The target is a carboxymuconolactone decarboxylase family protein.

Target sequence: MGYRLNYGRTSPDGVLAFCEVDAYLNQSDLEETLIDLVYLRVSQLNGCAYCTDLHIRMLTKDGLNAGKLAMVQVWAFTEGLFSPKEKAALAWAEHITLIHNATLRHEQAPNLSEFFTDKELCDLTLAIGLMNAYNRLAVSFRNAPHAATECQNCL

Starting minibinder sequence: SVGVRMILLEDGTVRIILKVGDEVRTINLRPPEDEFELEVAGKTVRVRLKDGVVTGRLEDDSFEVPIRDQADAPAAGFLLQRMIARELKK

This is the structural model for those sequences.
Amino acid sequence: MGYRLNYGRTSPDGVLAFCEVDAYLNQSDLEETLIDLVYLRVSQLNGCAYCTDLHIRMLTKDGLNAGKLAMVQVWAFTEGLFSPKEKAALAWAEHITLIHNATLRHEQAPNLSEFFTDKELCDLTLAIGLMNAYNRLAVSFRNAPHAATECQNCL
Amino acid sequence: SVGVRMILLEDGTVRIILKVGDEVRTINLRPPEDEFELEVAGKTVRVRLKDGVVTGRLEDDSFEVPIRDQADAPAAGFLLQRMIARELKK
């Protein structure tokens, strides 16, 4: 039995607060394409099909090559497809999104000071946090498995 | 800054809440077809609801989101916010 909930209607002011963070990021010094690549990678890591589809469509509309889009999930193993700055941002997205695993494995945080000012790094971290929040809402309240209920009835 | 929130109501109305600075506007687009316009940096943004599909247009830029369930409205809101934010950055 899953639980479907319209979080935009149920908690509209809370969702609006998230939208205001996104509006802040859209006015930041971070490149829009960089943010969208990070949003895509975070959505892939969290298994959010809805958010993954959205950000693929946005990047495609903005002219990102289809081959590059296909390789976002394996960015670390590519050569010449992502800039060093893009690779740094994607590494940071994975580190922050999987921070519980980094703590358990005693992994050191990537050093991004070569590519980002303190403000840009903070804003990038806010973007990653925001997308994780959106992914959790979308996954928790949209993808409840109805099939599990049917299997229980057969027993 | 600009905040955009879209909500799908039970009757198929798409409610749009726009926050520009301290000013908040509420627009209701009613089925089967409705639209509104707003001016952003001297250019016209048109938002239309037609047969369950939300379309946004600003000059040659556009998006289209079918509103099949209540989670689709936030996606349309995100795209509208991005469209407005891009224009304000210019």

All structures and the effects of every sequence change are inferred from computer predictions, not measured.

## Mutant 1: K89R

Should K89R count as a downgrade from the template, meaning the best design so far, here the starting one? No, it is predicted to be essentially a lateral move. In the binder's helix, Lys89 rests against target Gln27 and hydrogen-bonds to the target backbone at Asn26 and Ser28. Arginine keeps only the Asn26 bond but adds a salt bridge to target Glu32, while binder Gln81 loses contact with target Asp22 and Ala23. Gains and losses appear to cancel, and lysine stays.

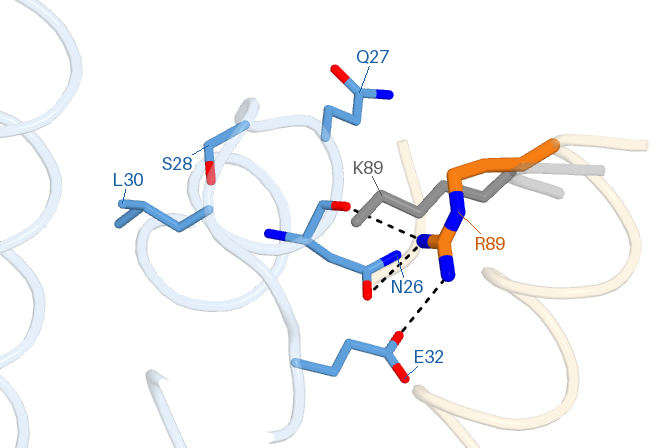
K89R near target Asn26, Gln27, Ser28 and Glu32, with the old side chain gray, the new one orange and target residues blue. Each close-up shows one of several predicted models, with close polar atoms joined by dashes; the description keeps to bonds found in a majority of the models.

## Mutant 2: Q70K

Is Q70K likely to harm binding? Yes, it is predicted to be harmful. Gln70, early in the binder's helix, hydrogen-bonds to target Asn6, whereas the lysine mutant cannot be placed reliably on the target. A longer, charged side chain may be a poor substitute for the neutral amide.

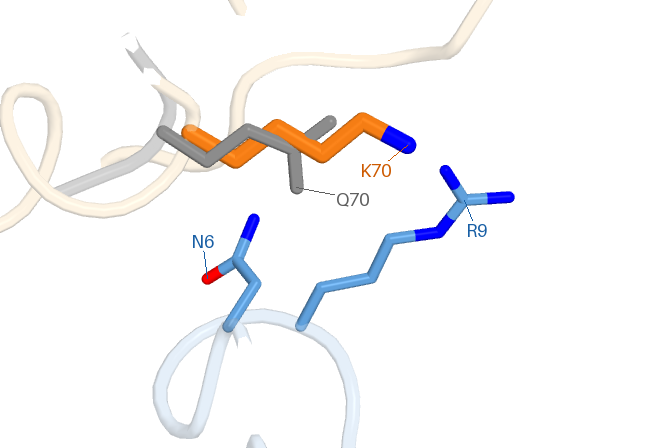
Q70K beside target Asn6 and Arg9.

## Mutant 3: A85S

Does A85S give better affinity than the template has? No, predicted affinity is about equal. Both small side chains sit against target Asn26 from the binder's helix. The mutant adds a backbone hydrogen bond with target Gln27 and contacts elsewhere, to no clear benefit, so alanine stays.

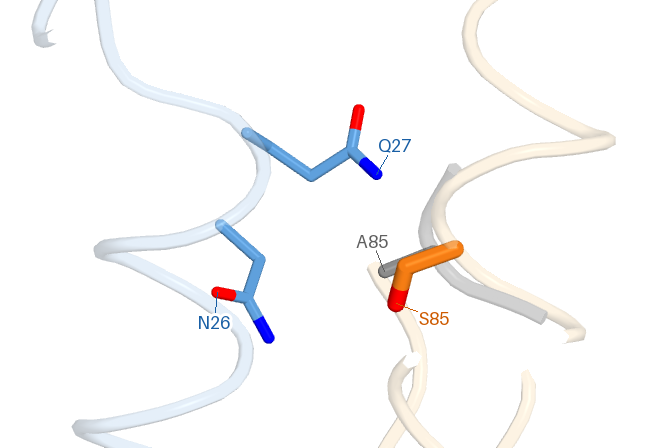
A85S with target Asn26 and Gln27.

## Mutant 4: E10W

Does E10W improve binding? No, it makes predicted binding worse. Glu10, in a binder loop, forms a salt bridge with target Arg9. With tryptophan the binder's placement becomes uncertain, perhaps because a bulky neutral ring cannot replace that charge pair.

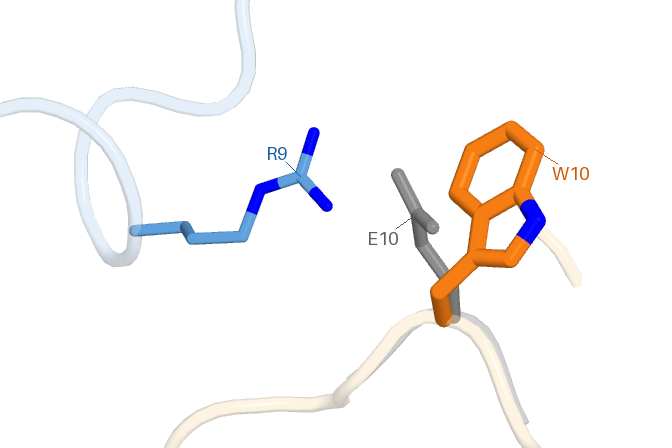
E10W near target Arg9, with the mutant laid onto the template's pose.

## Mutant 5: A75L

How would binding shift if the binder took on A75L? It is predicted to strengthen. Ala75 in the binder's helix touches target Tyr50, whereas leucine lies against target Met58 and Lys61 in a shifted pose. Binder Val2 and Arg5 also gain contacts with target Ala23 and Gly8 respectively, though binder Lys89 loses its bond to target Asn26. The larger nonpolar side chain probably covers the methionine and the lysine's carbon chain well. A75L enters the template.

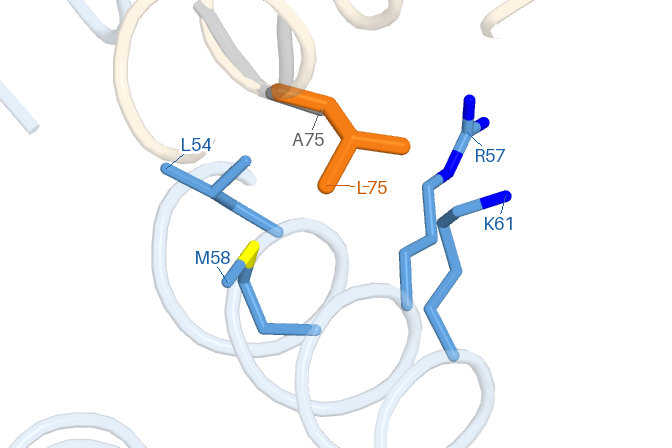
A75L among target Leu54, Arg57, Met58 and Lys61, with the old binder laid onto the new pose.

## Mutant 6: I17V

Would the I17V mutant lose grip on the target? Yes, its modelled grip loosens. Ile17, on the binder's second strand, packs against target Leu16, which the shorter valine hardly reaches. The pose shifts, and binder Lys19 also loses touch with that leucine. Isoleucine's extra carbon seems to matter, and it is retained.

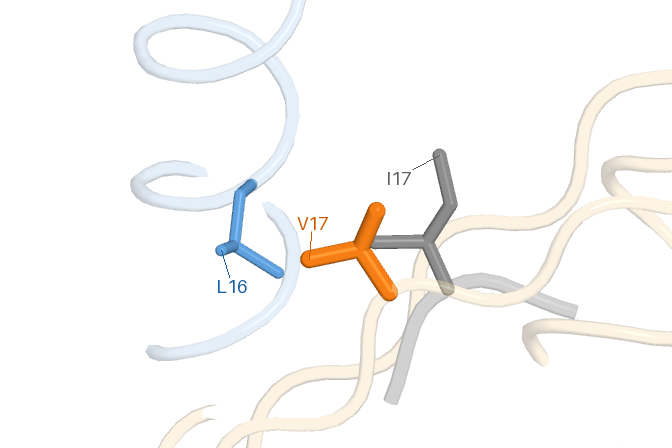
I17V opposite target Leu16.

## Mutant 7: R82L

Is R82L a downgrade from the template? Yes, the prediction is a severe downgrade. From the binder's helix, Arg82 hydrogen-bonds to target Asn26 and forms salt bridges with target Glu32 and Asp36. Leucine can do neither, and no dependable pose emerges. This acidic patch probably needs a long, positively charged partner.

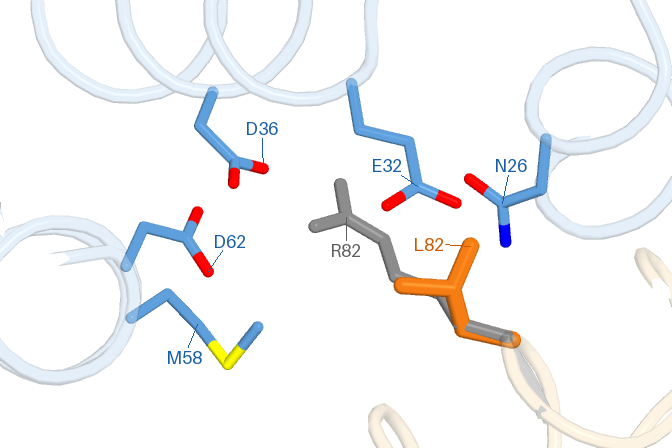
R82L near target Asn26, Glu32 and Asp36, with the mutant laid onto the template's pose.

## Mutant 8: Q81H

Is Q81H likely to hurt binding? Yes, it is predicted to do great harm. Binder Gln81 hydrogen-bonds to target Asp22 and lies against Ala23, while histidine leaves the docking uncertain. Although also polar, its rigid ring may be unable to match glutamine's flexible reach.

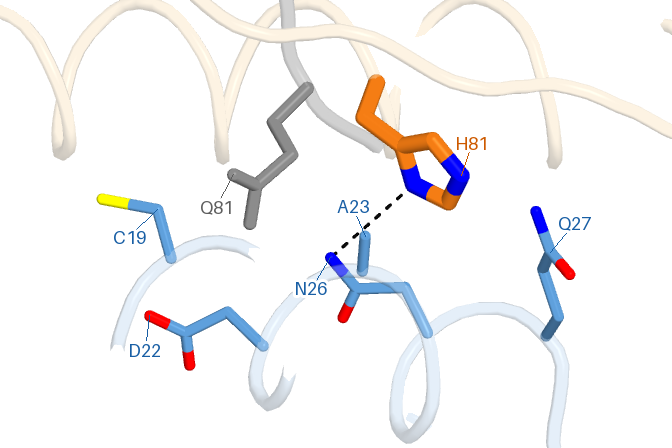
Q81H beside target Cys19, Asp22, Ala23 and Asn26.

## Mutant 9: L75I

Does L75I give the binder better affinity than the template? No, predicted affinity is far poorer. Binder Leu75 contacts target Met58 and Lys61, but the isoleucine mutant finds no convincing placement. The two residues are equal in size, so shape is the likely cause: isoleucine branches next to the backbone, which may suit this helical site badly.

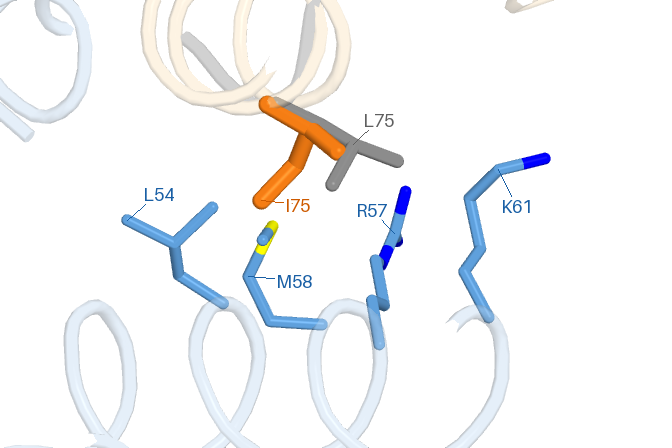
L75I near target Leu54, Arg57, Met58 and Lys61, with the mutant laid onto the template's pose.

## Mutant 10: F78N

Does F78N improve binding to the target? Yes, predicted binding improves greatly. Phe78 in the binder's helix presses on target Asp22 and Met58, and asparagine keeps only the Met58 contact. Meanwhile, binder Leu75 reaches target Arg57, and binder Arg82 reaches Met58. Removing a bulky ring from beside an acidic residue may let the helix seat better. F78N is carried forward.

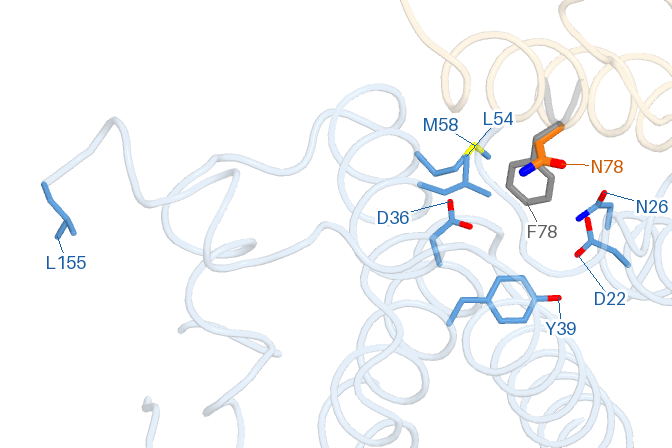
F78N among target Asp22, Asn26, Leu54 and Met58.

## Mutant 11: L79E

How would binding respond to L79E? It is expected to weaken sharply. Leu79 in the binder's helix makes nonpolar contact with target Met58, and with glutamate the complex is no longer modelled with confidence. A negative charge is probably unwelcome against methionine, especially with target Asp62 nearby.

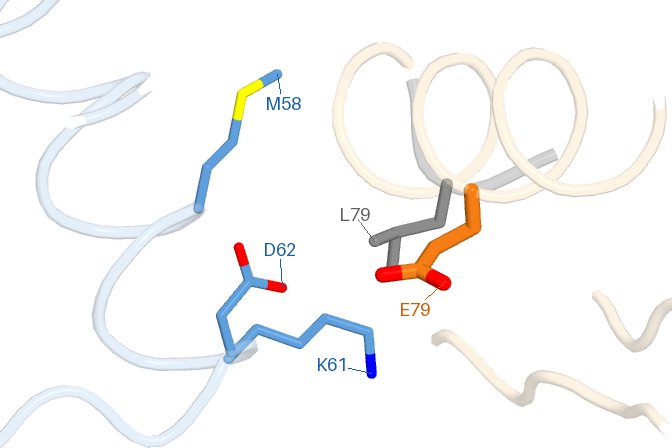
L79E with target Met58, Lys61 and Asp62.

## Mutant 12: V2L

If the V2L mutant were made, would it lose grip? No, its grip is predicted to tighten. On the binder's first strand, both valine and leucine touch target Ala23. Elsewhere, binder Leu79 takes over from Leu75 against target Lys61, and binder Arg82 loses a salt bridge to target Asp62. These contacts do not clearly explain the gain. V2L joins the template.

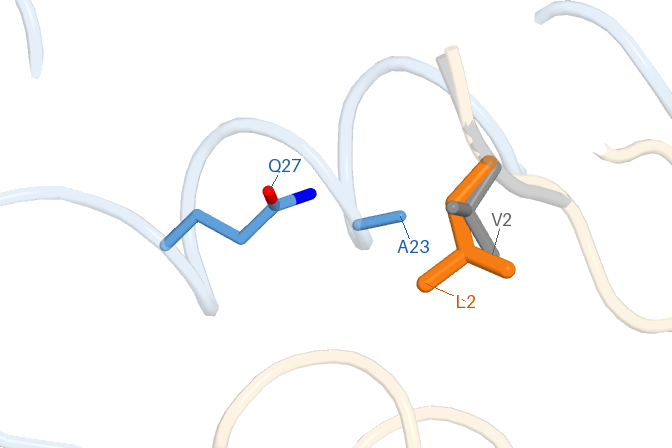
V2L beside target Ala23 and Gln27.

## Mutant 13: L75F

Should L75F be considered a downgrade? Yes, a large one in the prediction. Binder Leu75 lies against target Arg57 and Met58, while phenylalanine meets Leu54 and Met58 with the binder in a different pose. The ring probably cannot fit where leucine does, so leucine stays.

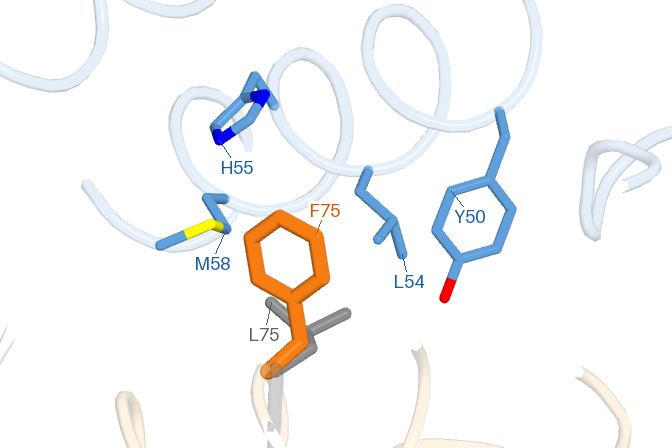
L75F among target Tyr50, Leu54, His55 and Met58, with the old binder laid onto the new pose.

## Mutant 14: P74H

Is P74H likely to be harmful to binding? No, it is predicted to be beneficial. Pro74 in the binder's helix only grazes target Tyr50 and Leu54. Histidine packs against both and hydrogen-bonds to the tyrosine. In the preceding binder loop, Arg68 gains a salt bridge to target Glu150, and Asp69 gains hydrogen bonds to target His146 and Thr149. A polar ring seems well matched to this surface, and losing proline may also help the helix. P74H is kept.

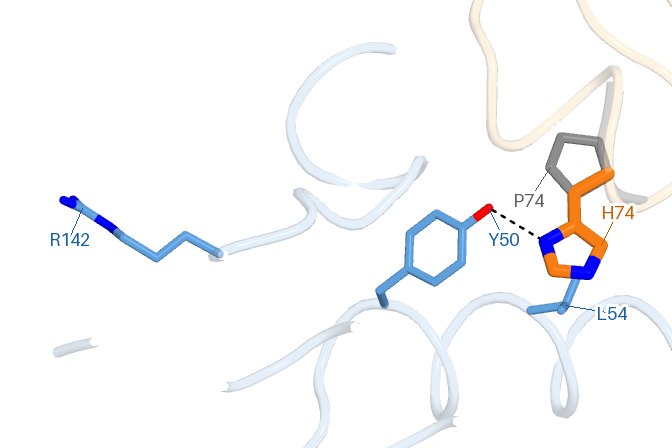
P74H near target Tyr50, Leu54 and Arg142.

## Mutant 15: L88A

Does L88A offer better affinity than the template? No, computed affinity is about equal. Either residue at this binder position only brushes target Gln27, which suggests the side chain contributes little. Binder Gln81 gains a contact with target Asn26, but the template is unchanged.

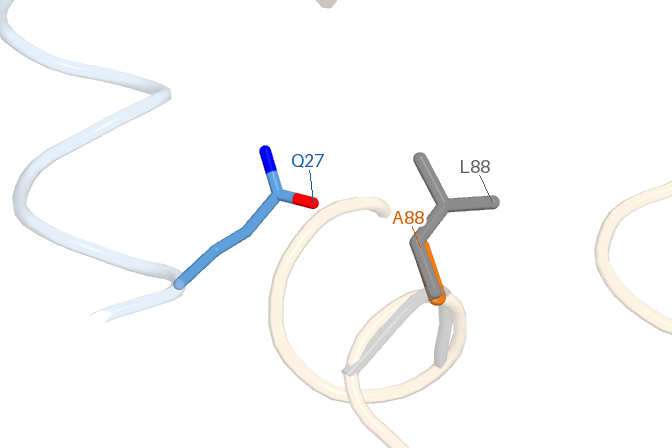
L88A opposite target Gln27.

## Mutant 16: A71L

Does A71L improve binding? No, it is predicted to be roughly neutral. Binder Ala71 touches target Tyr50 and His146, whereas leucine spreads across Tyr50, Asp53, Leu54 and Arg57. However, binder Arg68, Asp69 and Asp72 lose their respective polar links to target Glu150, Thr149 and His146. The extra packing appears only to offset those losses, and alanine stays.

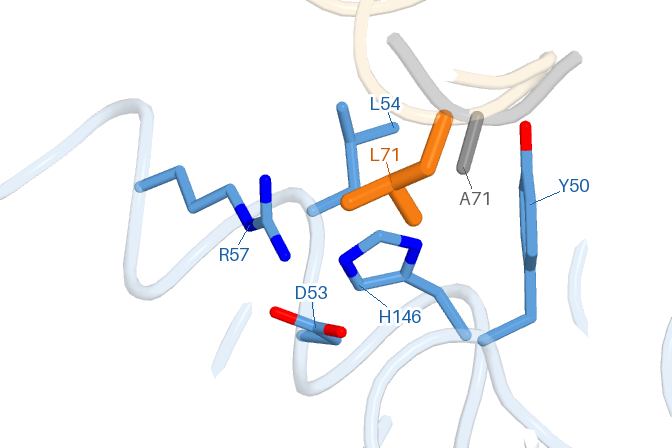
A71L among target Tyr50, Asp53, Leu54, Arg57 and His146.

## What the predictions favor

The best design overall carries V2L, P74H, A75L and F78N, and is predicted to bind far better than the starting one.

Final sequence: SLGVRMILLEDGTVRIILKVGDEVRTINLRPPEDEFELEVAGKTVRVRLKDGVVTGRLEDDSFEVPIRDQADAHLAGNLLQRMIARELKK

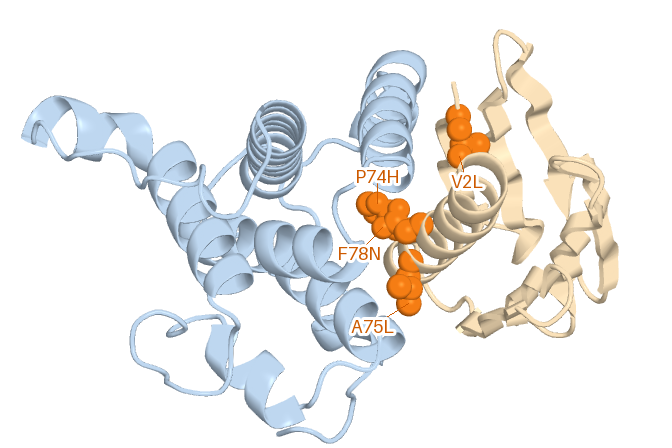
The whole final complex, with the target pale blue, the binder pale orange and the side chains changed by V2L, P74H, A75L and F78N as orange spheres.

The predictions favor an interface carried mainly by the binder's helix. Around target Met58, they prefer leucine at binder positions 75 and 79, and a small polar asparagine over phenylalanine at 78. Binder His74 suits target Tyr50 and Leu54. Further along, the favored chemistry is polar, with binder Gln81 meeting target Asp22, and binder Arg82 and Arg86 facing the acidic target residues Asp36 and Glu32. The binder's strands add nonpolar support, with Leu2 on target Ala23 and Ile17 on target Leu16.

Binder positions 71, 85, 88 and 89 tolerate the changes tried, without predicted gain. Results on the starting design argue against tryptophan at 10 and lysine at 70, although neither position makes contact in the final model, and shortening Ile17 is also disfavored. Above all, the predictions warn against isoleucine or phenylalanine at binder position 75, a negative charge at 79, histidine at 81, and a nonpolar replacement for Arg82.